The starting design was a 117-residue nanobody (VHH) set against a winged helix-turn-helix transcriptional regulator from Eubacteriales, possibly a single domain of that protein. Nothing was tested at the bench: the structures and all changes in binding were computed.

Target sequence: MVIIYHLSESHVLRFSELKRKMPQITEANLTKELRTLEAYGLIHWEVYREVPPRVEYSLTSIGTKFIPVLEAFETWALEYEAAQIESQS

Starting nanobody: QVQLQESGGGLVQAGGSLRLSCKASGISSSAQLMTWYRQAPGKERELVALIFDNGRTQTVDSVKGRFTISRDNVQNTVYLEMNNLKPEDTAVYYCNALILSTDENYWGQGTQVTVSS

A model of the two together, with the target as the first chain:
């Protein structure tokens, strides 16, 4: 879900810009993640009628609304992790 | 090095069909957009159809329902099936490859399509 945070931060990004922000991700995995997010309706892509074409990704309205859900999950995950450390030596 | 070679153009009667091919070589990236453009005499080059590496396509309204873009990943070839051709479709058709990871793009030499009335 790091892709959603980058898109919320920058509003619009090209594939190459996302790849630079996530240098550890492979092109194949970035493609797969973008495809998944688009299939769920959280992002969309747009092709500009330039010659040559330019492709950009952005959040949909519902994708933007998903950000608070992710933040709530991350807060819970931190609390869970702290509870696990406390239960170990 | 990236090379694109178009083929399949020619002279056809209105209502006829043609299949254009764009064979790509030297593309190592899995993240790519392949596009067919066309340019009629005295006009600007215009987008016709595009296909992503995942098979998602987009086609302009003027050819929607008549033209279909597809790809064969084994042969590294992109196709444009053109049906119910009209004289207005007469143009040089160009293939473009956009490498999404680098923003580099490459053009083929073009193939002539002529539709007689």
């Amino acid at each position: 879900m790091v892709i959603i945070y980058h898109l919320s931060e920058s509003h619009v990004l090209r594939f190459s810009e996302l790849k630079r922000k996530m240098p550890q991700i492979t092109e194949a995995n970035l493609t797969k993640e973008l495809r998944t997010l688009e299939a769920y309706g959280l992002i969309h892509w747009e092709v500009y009628r330039e010659v040559p074409p330019r492709v950009e990704y952005s959040l949909t309205s519902i994708g933007t609304k998903f950000i608070p859900v992710l933040e709530a999950f991350e807060t819970w995950a931190l609390e869970y992790e702290a509870a696990q450390i406390e239960s170990q030596s | 090095q990236v090379q694109l070679q178009e083929s399949g153009g020619g002279l056809v009667q209105a209502g006829g069909s043609l299949r254009l091919s764009c064979k790509a070589s030297g593309i190592s990236s899995s993240a790519q957009l392949m596009t067919w453009y066309r340019q009629a005499p005295g006009k600007e080059r215009e987008l016709v159809a595009l296909i992503f590496d995942n098979g998602r396509t987009q086609t302009v309204d003027s050819v929607k329902g008549r033209f279909t873009i597809s790809r064969d990943n084994v042969q590294n070839t992109v196709y444009l099936e053109m049906n119910n051709l009209k004289p207005e479709d007469t143009a040089v058709y160009y293939c473009n490859a956009l490498i999404l990871s680098t923003d580099e793009n490459y053009w083929g030499q073009g193939t002539q399509v002529t539709v007689s009335s």

Residues are numbered sequentially along each chain, without an antibody numbering scheme.

CDR1 and CDR3 met the target's helices. The binder's Ser29 and Ser101 hydrogen-bonded to target Glu27, its Ala31 and Leu100 leaned on target Phe15, and its Asp103 formed a salt bridge with target Arg14. CDR2 covered the target's strand residues Trp45, Val47 and Val55, with binder Arg56 pairing with target Glu38 alongside. Tyr37 and Trp107 of the framework held the target loop running from Glu50 to Pro53.

Each round applied substitutions to the incumbent, the best nanobody up to that point, and was judged against it.

## Round 1: position 100

Leu100 to Thr, in CDR3, was predicted to diminish binding. The leucine had reached target Phe15 and Val55 while its backbone hydrogen-bonded to that of target Ser16. The shorter threonine kept only Phe15, which itself lost contact with binder Ala31 and Ser101. Binder Ser29 also let go of target Glu27, suggesting a general loosening here. The starting design remained the incumbent.

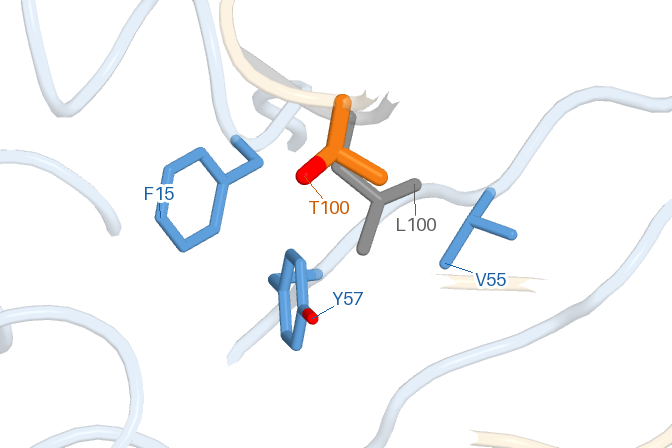
Leu100 to Thr beside target Phe15, Val55 and Tyr57, with the old side chain gray, the new one orange and target residues blue. Each close-up shows one of several predicted models, with close polar atoms joined by dashes; the text follows the consensus of the predictions, so the two can differ.

## Round 2: positions 35 and 54

With Thr35 to Val in CDR1 and Asn54 to Glu in CDR2, predicted affinity rose. Valine only grazed target Pro53, as threonine had, and glutamate lay against target Arg35, as asparagine had. An acid near that arginine may have been electrostatically favorable, but no salt bridge appeared, and the contacts did not show which change mattered. Both were carried forward.

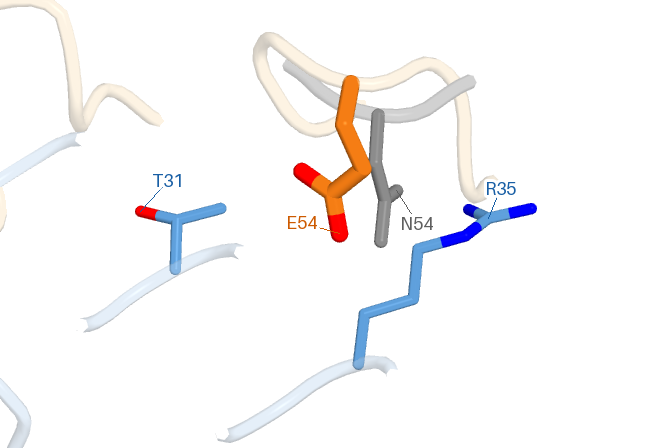
Asn54 to Glu, shown with target Thr31 and Arg35.

## Round 3: positions 35, 54 and 58

Val35 to Met, Glu54 to Asp and Gln58 to Val together gave a design predicted to bind worse. Methionine made fuller contact with target Pro53, aspartate formed a salt bridge with target Arg35, and valine stayed on target Trp45 as glutamine had. However, binder Leu98 lost target Pro53 and binder Val60 lost target Arg49. The longer methionine may have displaced Leu98, though no single change could be blamed. The incumbent stood.

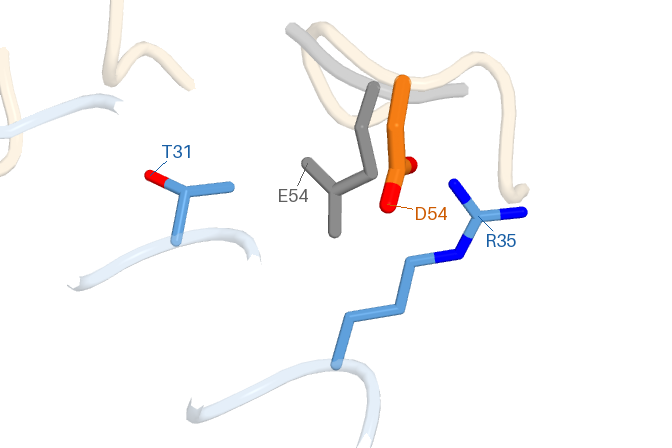
Glu54 to Asp, with target Thr31 and Arg35 nearby.

## Round 4: positions 31 and 101

Ala31 to Ile in CDR1, combined with Ser101 to Arg in CDR3, sent predicted affinity sharply down. Both original residues had touched target Phe15, and the serine had hydrogen-bonded to target Glu27. The variant could not be placed reliably on the target, so its contacts were unknown. Enlarging both side chains may have crowded this corner, and neither was kept.

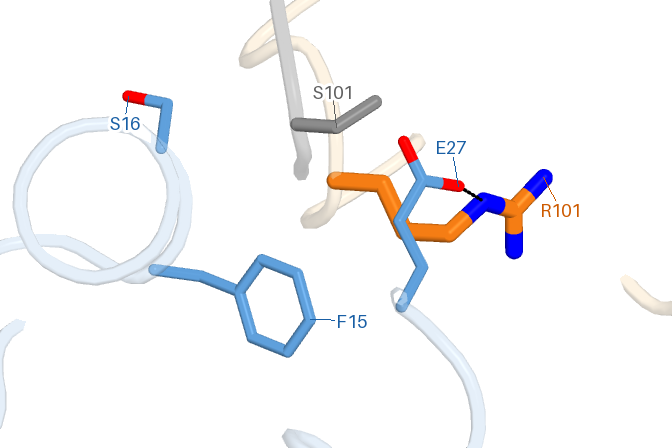
Ser101 to Arg among target Phe15, Ser16 and Glu27.

## Round 5: positions 100 and 103

Leu100 to Phe and Asp103 to Met, both in CDR3, were predicted to diminish binding greatly. No dependable arrangement of the complex emerged. Methionine could not reproduce the aspartate's salt bridge to target Arg14 or readily replace its hydrogen bond to target Ser16, and phenylalanine may have been too large for the leucine's place by target Phe15 and Val55. The pair was discarded.

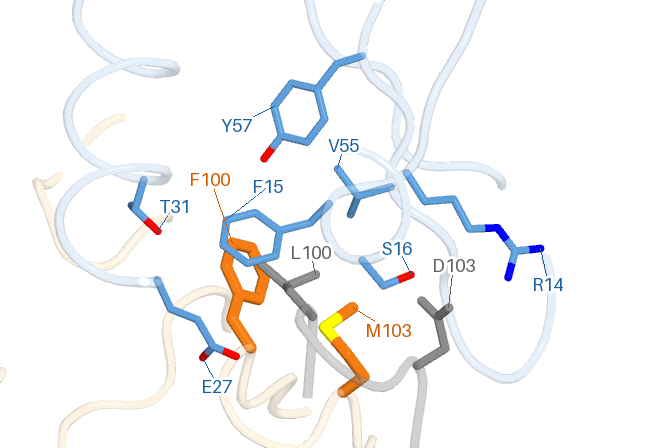
Leu100 to Phe and Asp103 to Met, with target residues including Arg14, Phe15, Ser16 and Val55.

## Round 6: position 52

Phe52 to Ala, in CDR2, was predicted to boost binding. The ring had rested on target Trp45 and Val55, whereas alanine made no lasting contact. Binder Gln58 left target Trp45 and hydrogen-bonded to target Arg49, binder Trp107 gained contact with target Pro52, and binder Val60 lost Arg49. Removing the ring perhaps let the surrounding surfaces settle together more comfortably. Ala52 joined Val35 and Glu54 in the incumbent.

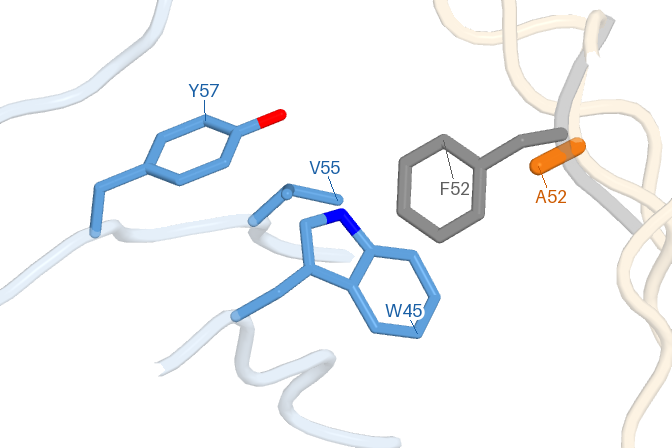
Phe52 to Ala opposite target Trp45, Val55 and Tyr57.

## Round 7: position 100

Leu100 to Thr was tried on the new incumbent, and predicted affinity fell. This time threonine preserved the backbone hydrogen bond to target Ser16 but gave up both target Phe15 and Val55. Binder Ala52 came to touch target Trp45, while binder Ser30 lost its backbone hydrogen bond to target Glu27. With these neighbors, threonine apparently had little to offer in exchange for leucine's hydrophobic reach, so Leu100 stayed.

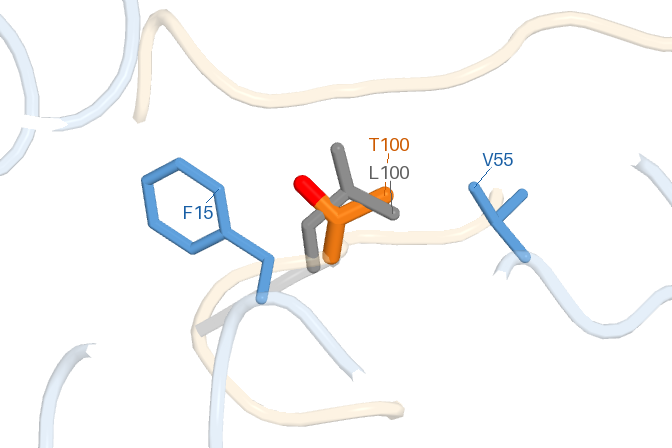
Leu100 to Thr next to target Phe15 and Val55.

## Round 8: positions 30, 100 and 105

A variant with Ser30 to His, Leu100 to Asn and Asn105 to Phe was predicted to bind far worse. The original residues had engaged target Glu27, the target's Phe15 and Val55 patch, and target Pro52, respectively. A polar amide plausibly suited that greasy patch poorly, but the modelled complex was too uncertain to reveal new contacts or a cause. Nothing was carried forward.

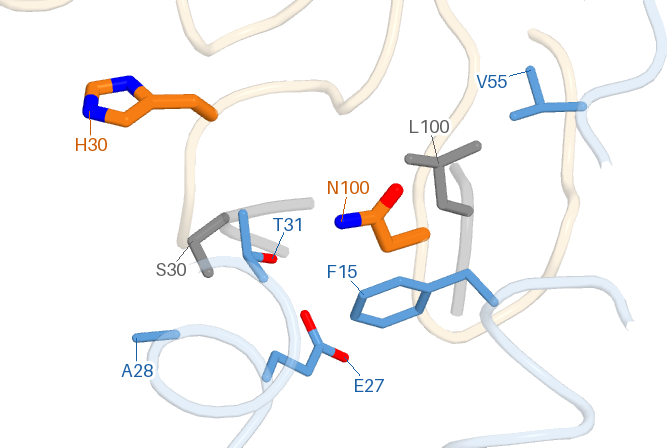
Leu100 to Asn and Ser30 to His, with target residues including Phe15, Glu27 and Val55.

## Round 9: position 33

Predicted affinity dropped steeply with Leu33 to Phe in CDR1. Leucine had sat against target Val47, and the ring lay instead on target Trp45 and Val55. Binder Leu50 and Ala52 also gained contact with Trp45, but binder Leu47 and Gln58 lost target Arg49, and binder Ser30 lost its bond to target Glu27. Binder Glu54 ended up near the like-charged target Glu38. The ring seemed to shift the whole interface, and Leu33 was retained.

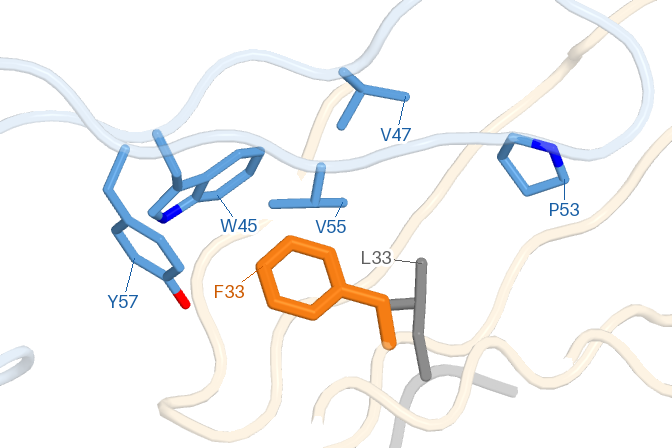
Leu33 to Phe amid target Trp45, Val47, Pro53, Val55 and Tyr57.

## Round 10: position 96

Asn96 to Phe, at the base of CDR3, left predicted affinity about level. Asparagine had only skimmed target Pro53, while the ring lay against target Pro52 and Pro53, as aromatics often do with prolines. Other gains included a salt bridge from binder Glu54 to target Arg35. Yet binder Arg45, Leu98 and Asn105 lost their holds on the target's Val51 to Pro53 loop, so the gains and losses may have cancelled. The incumbent was unchanged.

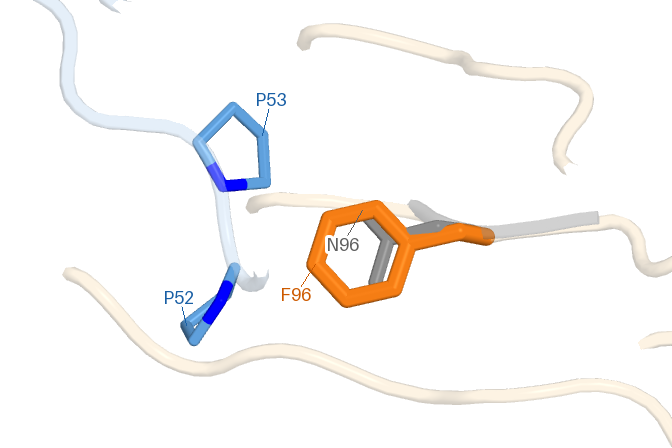
Asn96 to Phe beside target Pro52 and Pro53.

## Round 11: positions 54 and 101

Glu54 to Asp with Ser101 to Leu made little difference to predicted binding. Aspartate added a salt bridge to the existing contact with target Arg35. Leucine gave up serine's hydrogen bond to target Glu27 and leaned on target Lys19, whose long side chain offers a nonpolar surface. The backbone of binder Ala31 picked up Glu27, possibly compensating, and binder Leu33 and Ala52 met target Trp45. The pair was not adopted.

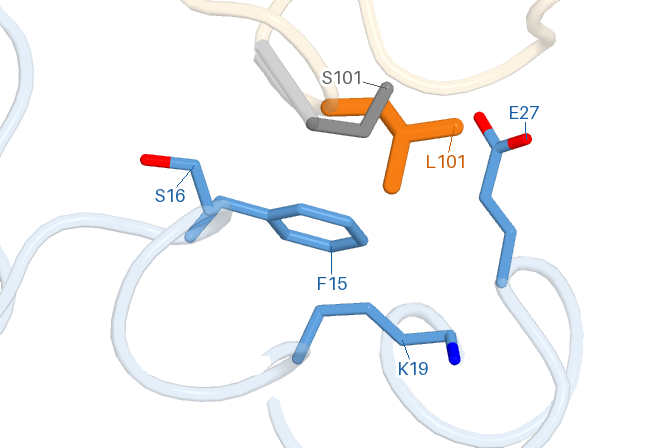
Ser101 to Leu with target Phe15, Ser16, Lys19 and Glu27.

## Round 12: positions 28 and 54

Ser28 to Thr in CDR1, paired with Glu54 to Asp, was predicted to bind about as well as the incumbent. Neither residue at position 28 engaged the target consistently. Asp54 and its binder neighbor Asp53 both formed salt bridges with target Arg35, without evident benefit, perhaps because exposed ion pairs must compete with water. The incumbent held.

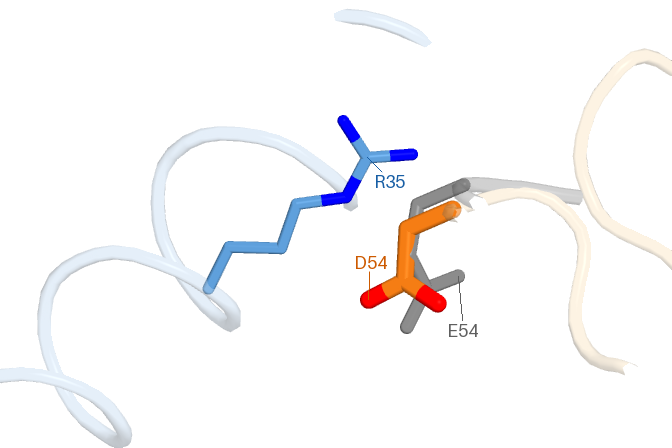
Glu54 to Asp facing target Arg35.

## Round 13: positions 54, 100 and 101

The combination of Glu54 to Asp, Leu100 to Thr and Ser101 to Leu was predicted to boost binding. Asp54 drew back to the edge of target Arg35, which paired with binder Asp53. Thr100 gave up target Val55 and the backbone bond to target Ser16, and lay against target Phe15 and Glu27. Leu101 touched target Lys19 and Glu27. The hydrogen bond that Ser101 had made to Glu27 was gone, but binder Ser30 gained one.

Only Thr100 separated this design from round 11, although alone it had twice lowered predicted affinity. Its value therefore appeared to depend on context, perhaps because a smaller residue at 100 let the adjacent leucine settle. All three substitutions entered the incumbent.

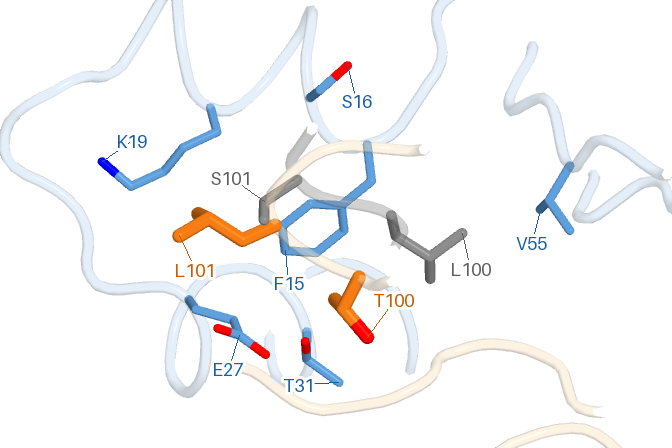
Leu100 to Thr and Ser101 to Leu, with target residues including Phe15, Lys19 and Glu27.

## Round 14: positions 35 and 98

Val35 to Ile and, in CDR3, Leu98 to Ile produced a large fall in predicted affinity. Both isoleucines contacted target Pro53, and position 98 no longer reached target Arg54 and Val55. Binder Ser30 lost its hydrogen bonds to target Glu27, and binder Leu33 left target Val47. Added bulk and altered branching around the proline may have pushed the binder out of register. Both changes were dropped.

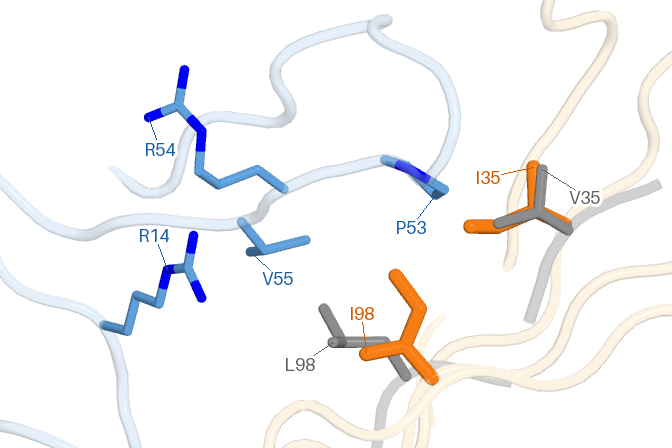
Leu98 to Ile and Val35 to Ile near target Arg14, Pro53, Arg54 and Val55.

## Round 15: position 32

Gln32 to Asn, in CDR1, was predicted to bind much worse. Glutamine had only brushed target Phe15, Val55 and Tyr57, and the shorter amide made no persistent contact. Binder Ser30 again lost its bonds to target Glu27, and binder Leu98 traded target Arg54 for Pro53. The slight direct contacts hardly explained so large an effect, which suggested that Gln32 helped position CDR1. It was kept.

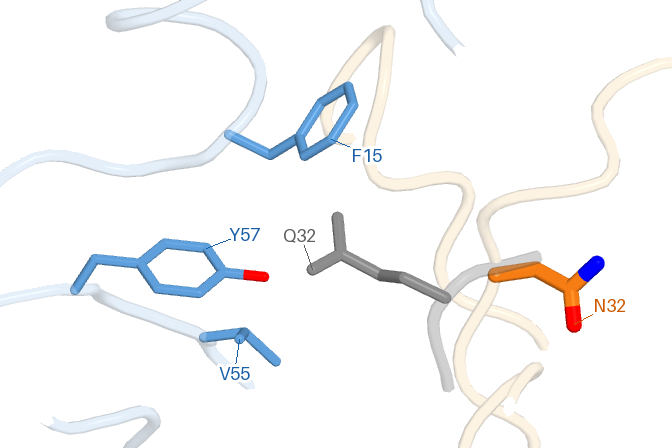
Gln32 to Asn beside target Phe15, Val55 and Tyr57.

## Round 16: positions 30, 100 and 105

Together, Ser30 to Ala, Thr100 to Leu and Asn105 to Tyr were predicted to diminish binding severely. Leucine recovered target Val55 and the backbone bond to target Ser16. Alanine, lacking a hydroxyl, held target Glu27 through its backbone alone. Tyrosine stayed on target Pro52 but lost asparagine's hydrogen bond to the backbone of target Pro53, and binder Leu98 left target Arg54 and Val55. These losses may have outweighed the restored contacts, and the incumbent remained.

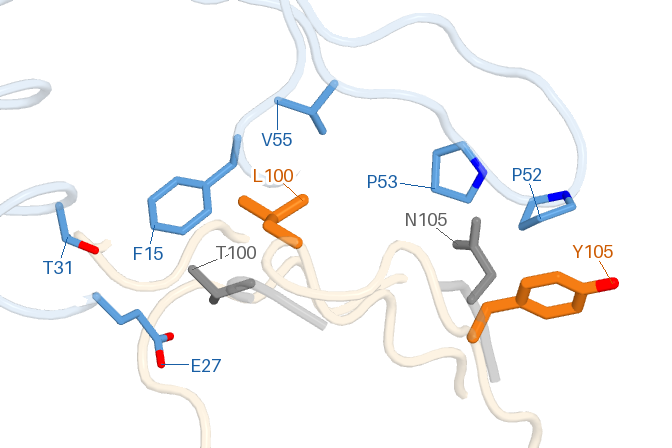
Thr100 to Leu and Asn105 to Tyr, with target residues including Phe15, Pro52, Pro53 and Val55.

## Round 17: positions 30, 33 and 58

Predicted affinity fell a long way with Ser30 to Arg, Leu33 to Met and Gln58 to Trp. Despite its complementary charge, arginine made no stable contact where serine had bonded to target Glu27. Methionine kept target Trp45 but exchanged Val47 and Pro53 for Val55, much like the phenylalanine of round 9. Tryptophan lay against target Arg49 without glutamine's hydrogen bond. Any of these could have contributed, and none was retained.

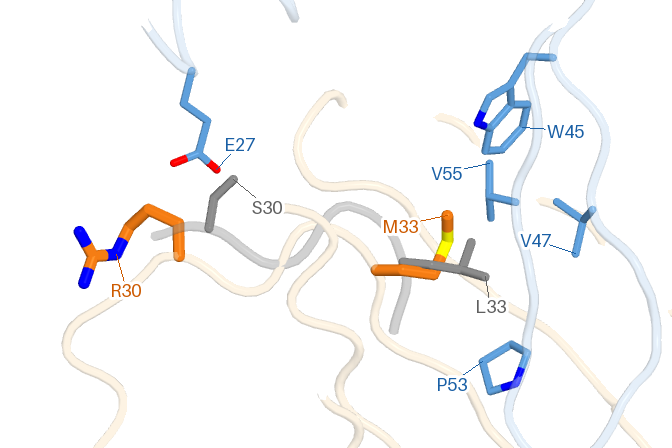
Leu33 to Met and Ser30 to Arg, with target Glu27, Trp45, Val47, Pro53 and Val55.

## What the predictions favored

The best design overall came from round 13 and was predicted to bind far better than the start, with a confidently modelled interface. It carried Thr35 to Val, Phe52 to Ala, Asn54 to Asp, Leu100 to Thr and Ser101 to Leu.

Final nanobody: QVQLQESGGGLVQAGGSLRLSCKASGISSSAQLMVWYRQAPGKERELVALIADDGRTQTVDSVKGRFTISRDNVQNTVYLEMNNLKPEDTAVYYCNALITLTDENYWGQGTQVTVSS

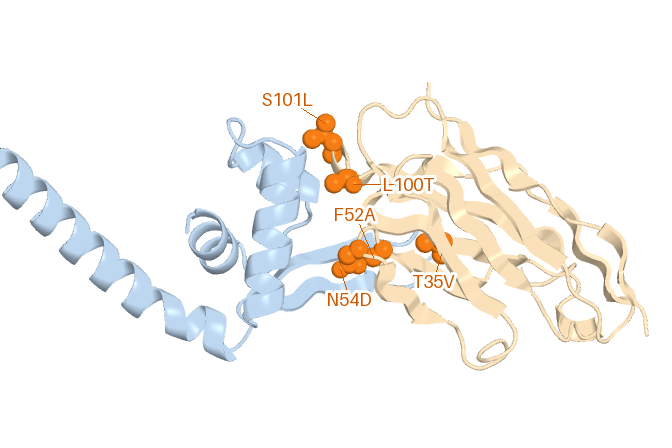
The whole final complex, with the target pale blue, the binder pale orange and side chains that differ from the start as orange spheres.

On the target's helices, the predictions favored small hydroxyl side chains, binder Ser29 and Ser30, bonding to target Glu27, with Gln32 left intact nearby. Binder Thr100 by target Phe15 was favored only in the company of Leu101, by target Lys19, and Asp54. Complementary charges lined the site: binder Asp103 with target Arg14, Asp53 with target Arg35, and Arg56 with target Glu38. Extra salt bridges to Arg35 brought no clear gain in themselves.

On the target's strands, the predictions favored modest nonpolar side chains: binder Ala52 against target Trp45, Leu33 against target Val47, and Leu98 against target Arg54 and Val55. The target's Arg49 to Pro53 loop was held by the framework aromatics Tyr37 and Trp107 and by hydrogen bonds from binder Gln58 and Asn105.

The things to avoid were aromatic bulk at binder positions 33 and 52, a shorter amide at 32 and, less certainly because they came with other changes, side chains larger than valine at 35 and any replacement of Ser30 or Asp103.